The starting design is an antibody Fv modelled against a toxin from Rhodospirillales, or possibly one domain of it. All structures are computed, and each reported change in binding is a structure prediction model's assessment of the interface, not a measurement.

Target: MCKRLRVSAPAKADLAHIGDHTRRVWGAAQKHKYLGLIKDKFNALRRMPGLGASRNDIAAGLRALMAERHIIFYRETQTELEIVRVLHGNMDVEALREGVLSVEL

Starting design: VH: QVQLVESGGGVVQPGRSLRLSCAASGFVFKIYGMHWVRQAPGKGLEWVAIISYDGSEKYYADSVKGRFTISRDNSKNTLHLQMNSLRAEDTAIYYCARAAFGFPPPSYFFGMHVWGQGTTVTVSS VL: QSVLTQPPSVSEAPRQRVTISCSGSSSNIGGNDVNWYQQFPGKAPKLLIYYNEFRRSGVSDRFSGSKSGTSASLAISGLQSEDEAYYYCAAWDDSLDAVVFGGGTKLTVL

In silico complex, binder last:
């Protein structure tokens, strides 16, 4: 039983930026492959929302899963799996925390 | 407390320069895109410039290109606007404003969530 | 002359509904999201609506936004005297590589 996937507006922008950067540095084939790997993680999270570590320290109900060089921040609701942000894992902790919290507008 | 405070406004003659500053506090400045927006007396809002969170991308309104330079110092949590060759039509209140979300490139514009109180620039003979 | 077109003013009686239009083109509203600002005299603008239809936290559900094609709309229901302000739409413009504002609409509650 899979919950419906919802990608937030900021997370869509994150994915677009990742794709543009990967294409510029590594070419179109690598862009397709890398975004495919991230999408595979989204599908895994729909089936098993508990895969990522709890990040209740950042926000209630928040979880995080590593996907290659990025961190998928997500949250489960009764009906949906929400992708909150997809941020580079090399960012410092303060930047990651604030980037996630800014979605709470 | 999340806050933006502009300074550096004043009265100057046409052709002169001014440098505006915007001090940020209460949030992690280095992850947000920053804007300058101006409003001439009795007129609407006019967007002036944006700088990306890391300073790598800068965009300007056509009315100020070549005369104004946006910059930021992430170590000091400050945003700046260098205004050269000032004209009477540059007379306005100048606001600094923070992008709504951290990190998105300028073209993923989600609005300006935090605004300062503004600083007044008057260009007159 | 603003890139986005708004009516200069609108007015309506208390407790009624008003709609403020914002007309653009394929290079701005047609391909990019719209946000709306409220500005009282002497004050900085305040973000009301982002991503076409989402209300900023703390904004009354009497405010709603929508977008269709190259046009956007801000609707305000249950009008109150404190809604008297200027309202601006804004979007990114892909041709100009710039944020563009509407000219602003003065709302009067009769």
């Amino acid at each position: 039983m899979c919950k419906r996937l919802r990608v937030s507006a900021p997370a869509k922008a994150d994915l677009a930026h990742i794709g543009d950067h990967t294409r510029r540095v590594w070419g179109a084939a690598q862009k397709h492959k890398y975004l495919g790997l991230i999408k595979d993680k989204f599908n895994a999270l729909r089936r098993m929302p508990g895969l990522g570590a709890s990040r209740n320290d950042i926000a209630a109900g928040l979880r995080a899963l590593m996907a290659e060089r990025h961190i998928i921040f997500y949250r489960e609701t009764q009906t949906e799996l929400e992708i909150v942000r997809v941020l580079h894992g090399n960012m410092d902790v303060e930047a990651l925390r604030e980037g996630v919290l800014s979605v709470e507008l | 407390q999340v806050q933006l405070v502009e300074s550096g406004g004043g009265v100057v003659q046409p052709g002169r320069s001014l440098r505006l500053s915007c001090a940020a506090s209460g949030f992690v400045f280095k992850i947000y895109g920053m804007h300058w927006v101006r409003q001439a007396p009795g007129k609407g809002l006019e967007w002036v410039a944006i700088i990306s969170y890391d300073g790598s991308e800068k965009y300007y309104a056509d009315s100020v290109k070549g005369r104004f330079t946006i910059s930021r110092d992430n170590s000091k949590n400050t945003l700046h606007l260098q205004m050269n060759s000032l004209r009477a039509e540059d007379t306005a209140i100048y606001y600094c404003a923070r992008a709504a979300f951290g990190f998105p490139p300028p073209s993923y514009f989600f609005g300006m969530h935090v605004w300062g109180q503004g600083t007044t620039v008057t260009v007159s003979s | 002359q603003s890139v986005l077109t708004q009516p200069p003013s609108v007015s309506e009686a208390p407790r009624q509904r008003v709609t403020i239009s914002c007309s653009g083109s394929s290079s701005n509203i047609g391909g990019n999201d719209v946000n709306w600002y409220q500005q009282f005299p002497g004050k900085a603008p305040k973000l009301l609506i982002y991503y076409n239809e989402f209300r900023r936290s703390g904004v009354s559900d009497r405010f709603s936004g929508s977008k269709s094609g190259t046009s956007a709309s801000l609707a305000i229901s249950g009008l109150q005297s404190e809604d008297e302000a200027y309202y601006y739409c804004a979007a990114w413009d892909d041709s100009l590589d710039a944020v563009v504002f509407g000219g602003g609409t003065k709302l009067t509650v009769l």

Binder residues are marked HC (heavy chain) or LC (light chain) and numbered sequentially along each chain; unmarked residues belong to the target.

CDR-H1 lies along the target's acidic C-terminal helix, where HC Lys30 forms a salt bridge with neighbouring Asp92 and HC Tyr32 hydrogen-bonds to Glu98. CDR-H3 spans that helix, the strand carrying Arg85 and Leu87, and a second helix that includes Ala9 to His17. The light chain meets Ala9 and the terminal Leu105.

## Step 1: HC 30 and 31

HC Lys30→Arg with HC Ile31→Val gives a large predicted gain. The lysine pairs only with Asp92, whereas the arginine's broad guanidinium group also engages Glu94. The valine keeps the isoleucine's contacts with Ala95 and Glu98, and HC Ala100 now meets Leu105. The added salt bridge is a plausible cause, though neither mutation is tested alone. This variant becomes the working design.

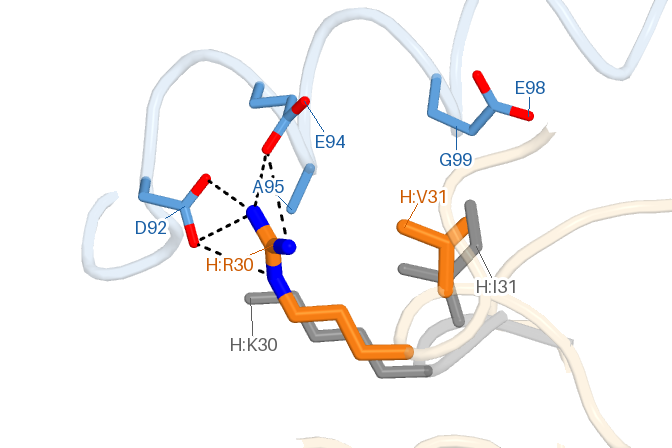
HC Lys30→Arg and HC Ile31→Val near Asp92, Glu94, Ala95 and Glu98, with old side chains gray, new ones orange and target residues blue. These views use one predicted model apiece and draw its polar contacts as dashes; the discussion ignores those that don't recur across predictions.

## Step 2: HC 30 and 101

With HC Arg30→His and HC Phe101→Asn, the design is far less likely to bind, by the model, which finds no reliable placement for it. Histidine is shorter than arginine and mostly neutral, a poor partner for Asp92 and Glu94. Asparagine removes a ring that rests against Pro10, Ser102, Val103 and Leu105. Either could be responsible, and both are dropped.

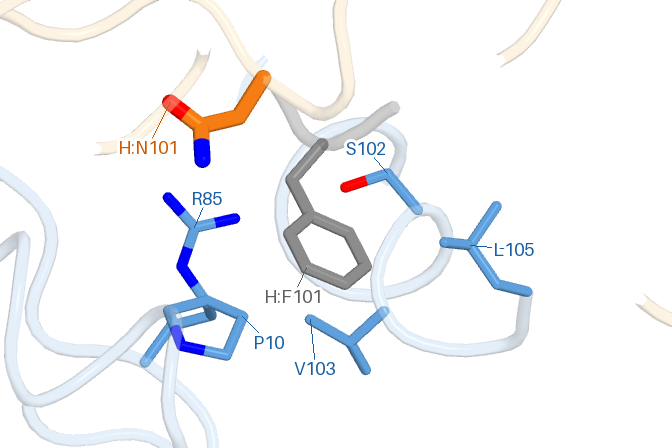
HC Phe101→Asn, laid onto the earlier pose, with Pro10, Ser102, Val103 and Leu105.

## Step 3: HC 103 and LC 50

HC Phe103→Tyr plus LC Tyr50→Val is predicted to be severely damaging, and the binding mode becomes uncertain. The phenylalanine sits among Leu87, Met91, Ala95 and Gly99, a nonpolar patch where an added hydroxyl might lack a partner. The short valine may also forfeit the contact between LC Tyr50 and Leu105. The working design stands.

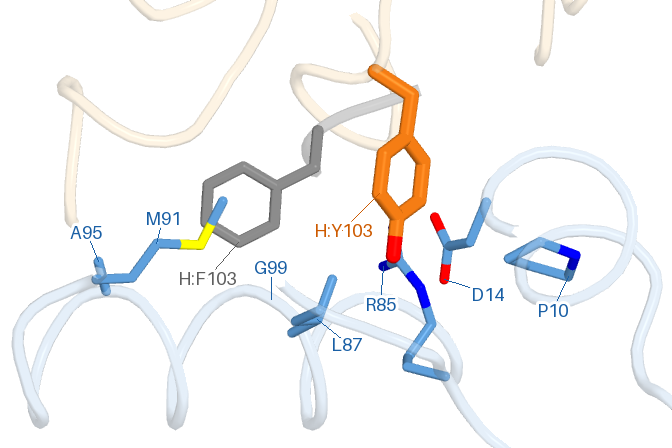
HC Phe103→Tyr, laid onto the earlier pose, with Leu87, Met91, Ala95 and Gly99.

## Step 4: HC 100

HC Ala100→Lys is predicted to be tolerated, with no clear change. The alanine lies against Leu105, while the lysine only grazes Ser102 and Leu105. HC Phe101, HC His113 and LC Tyr50 also lose contact with Leu105, suggesting that packing around this terminal residue matters little. The mutation is not adopted here.

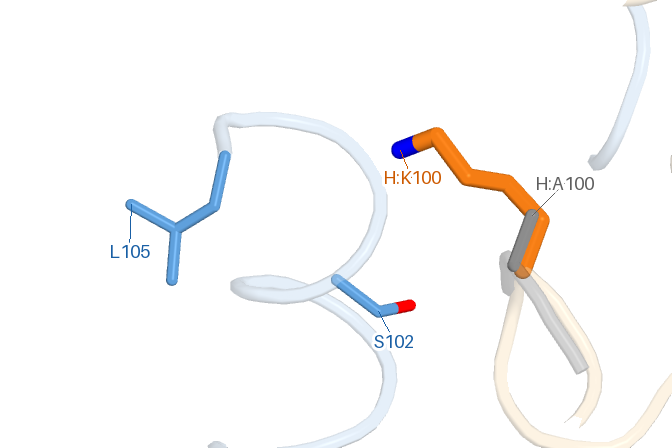
HC Ala100→Lys beside Ser102 and Leu105.

## Step 5: HC 31 and LC 57

Combining HC Val31→Leu and LC Ser57→Gly brings a predicted loss. The leucine contacts Ala95 and Glu98 as the valine does, and the glycine, like the serine, only skims the target's C-terminus. The Fv adopts a different pose, but these local contacts do not explain the loss. Neither mutation is kept.

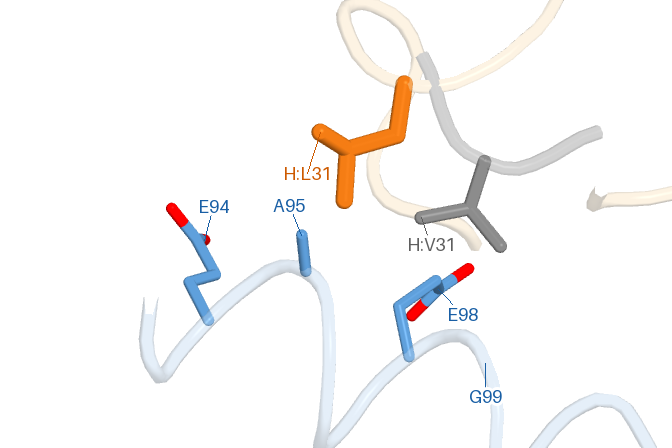
HC Val31→Leu beside Ala95 and Glu98.

## Step 6: HC 32 and 108

HC Tyr32→Ala and HC Tyr108→Leu make the design much less likely to bind, by the model, and no dependable complex emerges. Alanine can supply neither the hydrogen bond to Glu98 nor the ring that lies against Glu98 and Ser102. Leucine replaces a flat aromatic face over Ala13 and Ala16. The cost cannot be divided between them, and both tyrosines stay.

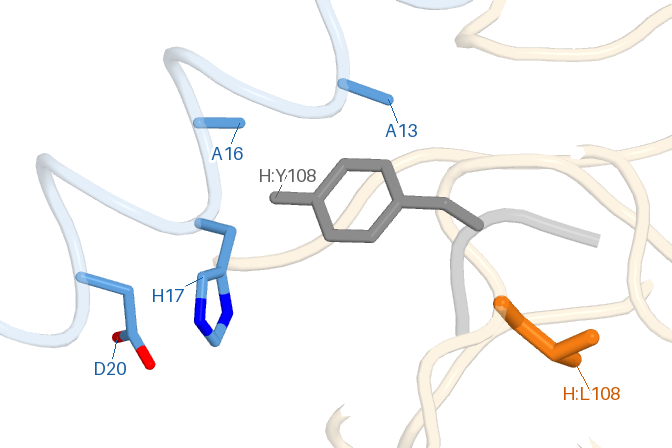
HC Tyr108→Leu with Ala13, Ala16, His17 and Asp20.

## Step 7: HC 31 and 53

A large predicted loss follows HC Val31→Phe with HC Tyr53→Phe, and the pair is discarded. The model cannot place the variant with confidence. A phenyl ring may be too bulky where the valine fits against Ala95 and Glu98. HC Tyr53 only brushes Met91, although a role for its hydroxyl cannot be excluded.

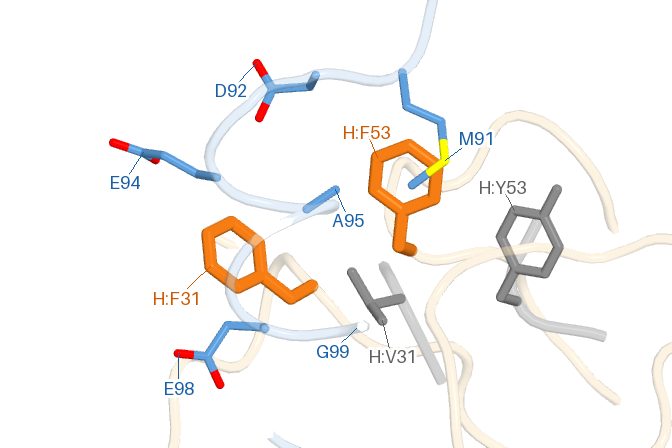
HC Val31→Phe and HC Tyr53→Phe near Met91, Ala95 and Glu98.

## Step 8: HC 113

HC His113→Trp is predicted to be highly damaging. Both side chains contact Leu105, but with tryptophan the pose shifts. HC Ala100 and HC Phe101 leave Leu105, and HC Gly102 loses its backbone hydrogen bond to Arg85. New contacts, HC Phe101 with Arg85 and LC Ser57 with Glu104, apparently do not compensate. The larger ring probably unseats CDR-H3, and the histidine is retained.

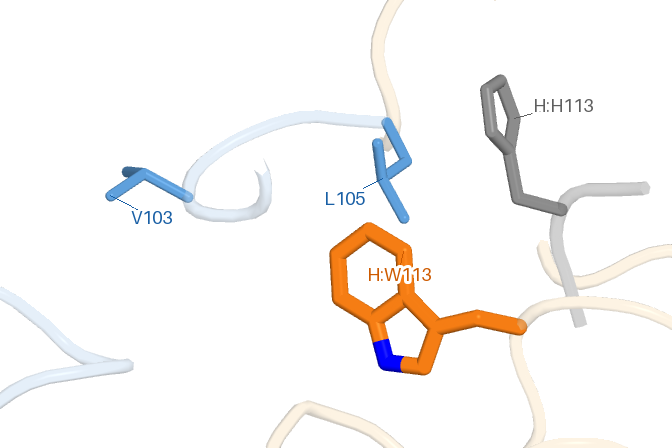
HC His113→Trp beside Val103 and Leu105.

## Step 9: HC 103 and 110

The model rates HC Phe103→Leu with HC Phe110→Lys far less likely to bind. In a shifted pose, the leucine leaves the Leu87 and Met91 patch, the lysine leaves Ala9 and Ala13, and both settle against His17. HC Phe101 moves into the vacated patch, while HC Val31 loses Glu98 and HC Tyr32 loses Ser102. One or both rings may hold the loop in register, and both remain in the working design.

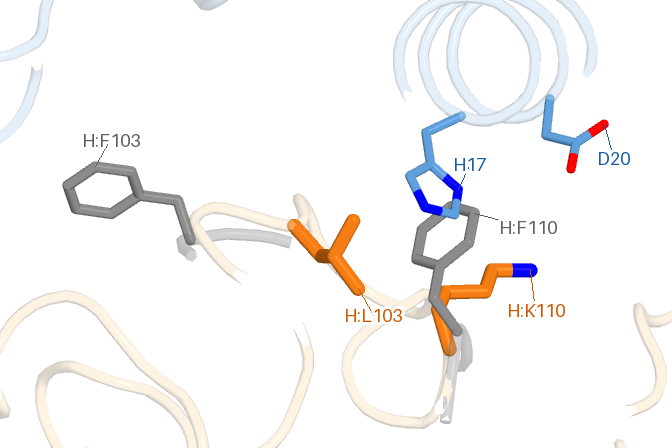
HC Phe103→Leu and HC Phe110→Lys near His17 and Asp20, with the old binder laid onto the new pose.

## Step 10: HC 105 and 110

HC Pro105→Phe together with HC Phe110→Gly produces a large predicted loss. The new phenylalanine barely reaches His17, which the proline sits against, and glycine leaves nothing to cover Ala9 and Ala13. HC Tyr108 trades Ala13 for Asp20, and new contacts from HC Val28 and LC Phe54 do not rescue the design. Removing a proline and adding a glycine may also loosen the loop. Neither is carried forward.

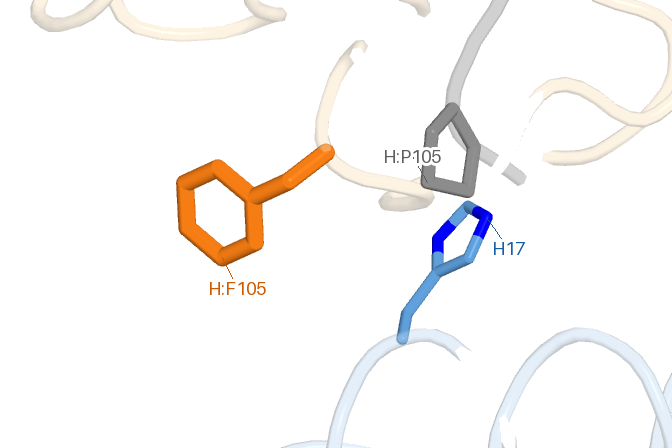
HC Pro105→Phe beside His17.

## Step 11: HC 28 and 32

HC Val28→Tyr with HC Tyr32→Asn is predicted to be very damaging, leaving the pose unresolved. Tyrosine adds bulk where the valine meets Glu94 and Glu98. Asparagine can hydrogen-bond but is probably too short to reproduce the ring's contacts with Glu98 and Ser102. As in step 6, a second mutation obscures the role of HC Tyr32. The working design is unchanged.

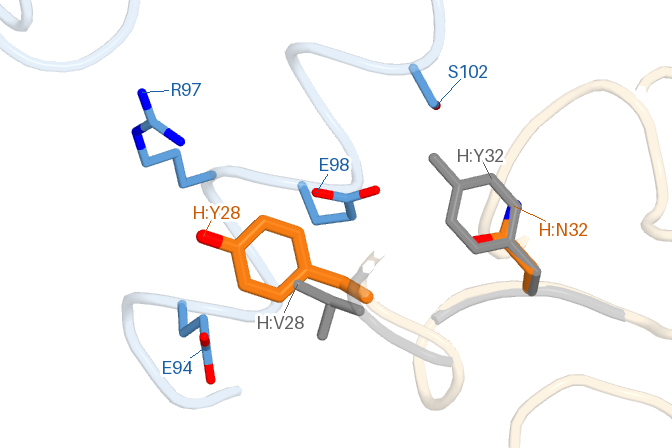
HC Val28→Tyr and HC Tyr32→Asn, laid onto the earlier pose, with Glu94, Glu98 and Ser102.

## Step 12: HC 30

On its own, HC Arg30→Tyr causes a large predicted loss, with no trustworthy pose. A neutral ring cannot form the salt bridges to Asp92 and Glu94. This isolated mutation supports the inference that positive charge matters here, and the arginine stays.

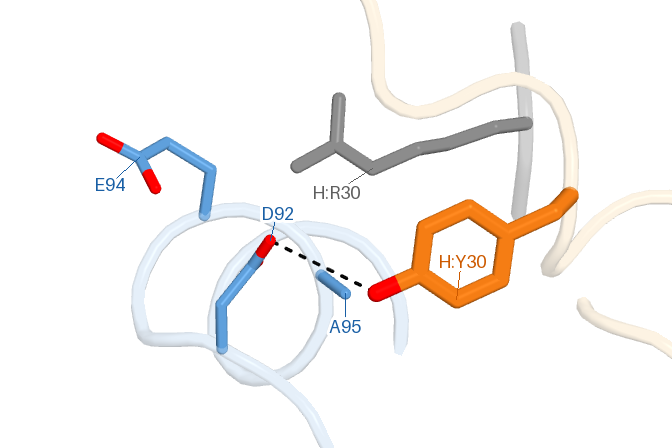
HC Arg30→Tyr near Asp92, Glu94 and Ala95.

## Step 13: HC 30 and 110

Pairing HC Arg30→Tyr with HC Phe110→Asn leaves the design far less likely to bind, by the model. The tyrosine hydrogen-bonds to Asp92 and touches Ala95, apparently a poor substitute for the salt bridges. The asparagine gives up Ala9 and Ala13 and finds no lasting contact. Since the tyrosine alone is already costly, the asparagine's share is unclear. Both are rejected.

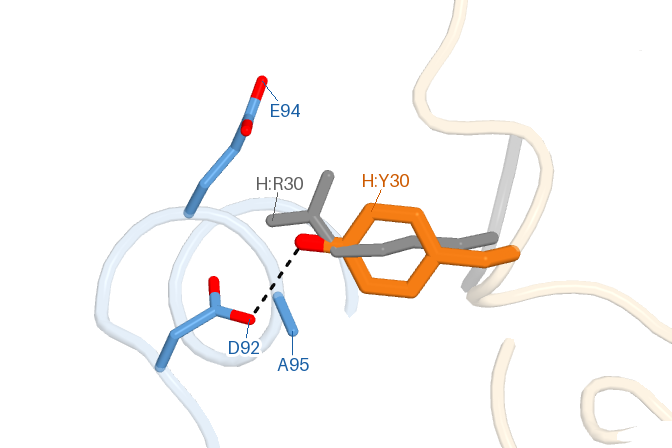
HC Arg30→Tyr with Asp92, Glu94 and Ala95.

## Step 14: HC 104

HC Pro104→Leu is predicted to be advantageous. In the working design the proline makes only glancing contact with Ala13 and Arg85. The leucine packs firmly against Ala13, and HC Tyr108 gains contact with His17. The longer nonpolar side chain probably fills space over the helix that proline cannot reach. The mutation joins the working design.

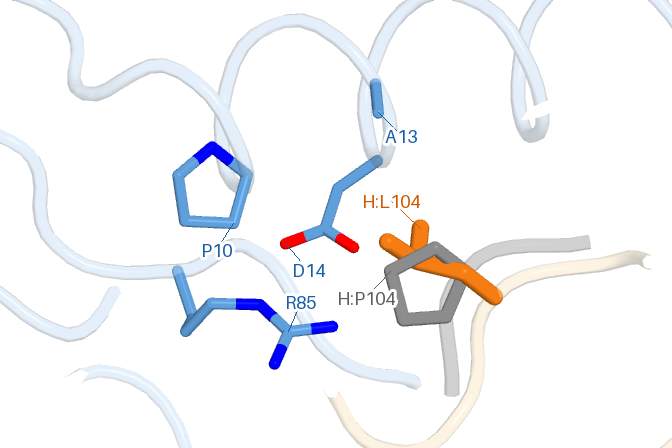
HC Pro104→Leu among Pro10, Ala13, Asp14 and Arg85.

## Step 15: LC 57

LC Ser57→Leu is predicted to be roughly neutral. The serine lightly touches Leu105 and the leucine lightly touches Glu104, so the added hydrophobic surface seems to find little to bury at this edge of the interface. The serine is kept.

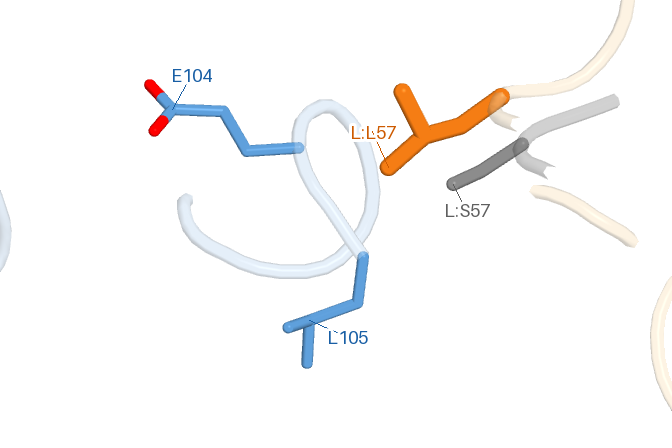
LC Ser57→Leu near Glu104 and Leu105.

## Step 16: HC 100 and 107

HC Ala100→Lys with HC Ser107→Pro yields a predicted gain, and both enter the working design. The lysine exchanges the alanine's contact with Leu105 for a salt bridge to Glu104. HC Leu104 gains Pro10, while HC Phe101, HC His113 and LC Tyr50 again release Leu105. Neither serine nor proline at HC 107 holds a contact with the target, but proline may stiffen the loop. The lysine forms no such bridge in step 4, so its effect may depend on this proline, on HC Leu104, or on both.

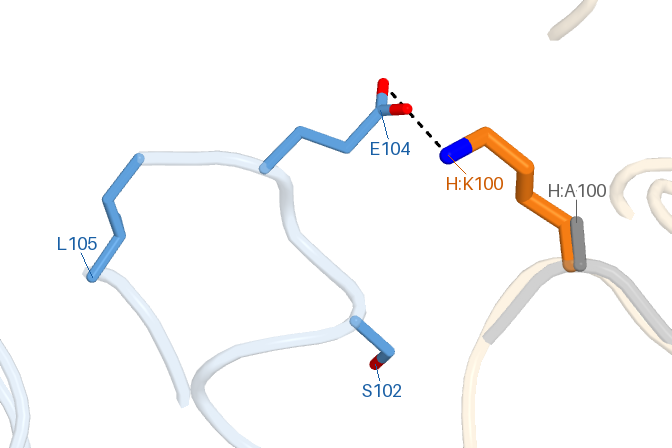
HC Ala100→Lys with Ser102, Glu104 and Leu105.

## The final design and the target's preferences

The best design is that of step 16, carrying HC Lys30→Arg, HC Ile31→Val, HC Ala100→Lys, HC Pro104→Leu and HC Ser107→Pro. It has a confidently modelled interface and is far more likely to bind than the starting design, by the model.

Final design: VH: QVQLVESGGGVVQPGRSLRLSCAASGFVFRVYGMHWVRQAPGKGLEWVAIISYDGSEKYYADSVKGRFTISRDNSKNTLHLQMNSLRAEDTAIYYCARAKFGFLPPPYFFGMHVWGQGTTVTVSS VL: QSVLTQPPSVSEAPRQRVTISCSGSSSNIGGNDVNWYQQFPGKAPKLLIYYNEFRRSGVSDRFSGSKSGTSASLAISGLQSEDEAYYYCAAWDDSLDAVVFGGGTKLTVL

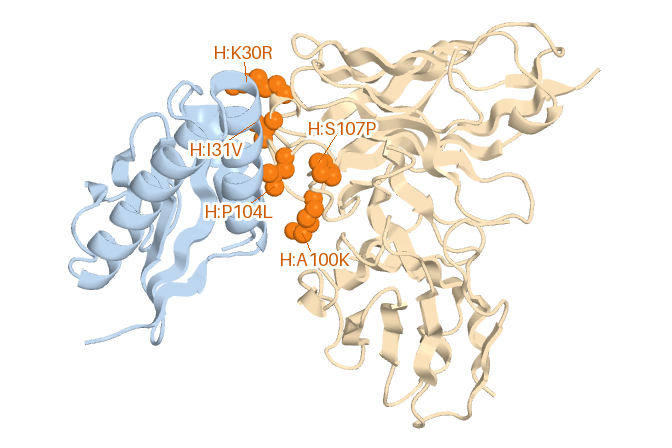
The final complex, with the target pale blue, the binder pale orange and side chains that differ from the start as orange spheres.

The predictions favor positive charge facing the target's acidic residues: arginine at HC 30 for Asp92 and Glu94 and, alongside HC Leu104 and HC Pro107, lysine at HC 100 for Glu104. Along the C-terminal helix they favor compact valines at HC 28 and 31, and HC Tyr32 hydrogen-bonded to Glu98.

CDR-H3 supplies the nonpolar core. HC Phe101 covers Pro10 and Val103, HC Phe103 covers Leu87 and Met91, and the backbone of HC Gly102 bonds to Arg85 and Ser102. The helix around Ala13 is best met by HC Leu104, HC Pro105, HC Phe110 and HC Tyr108, which also hydrogen-bonds to Asp20. Apart from the leucine, these side chains are varied only in paired mutations, so their individual weights are uncertain.

The predictions disfavor a neutral ring at HC 30 and tryptophan at HC 113 and, less certainly, added bulk in CDR-H1 or loss of the interface's aromatic rings. Packing against Leu105 appears dispensable.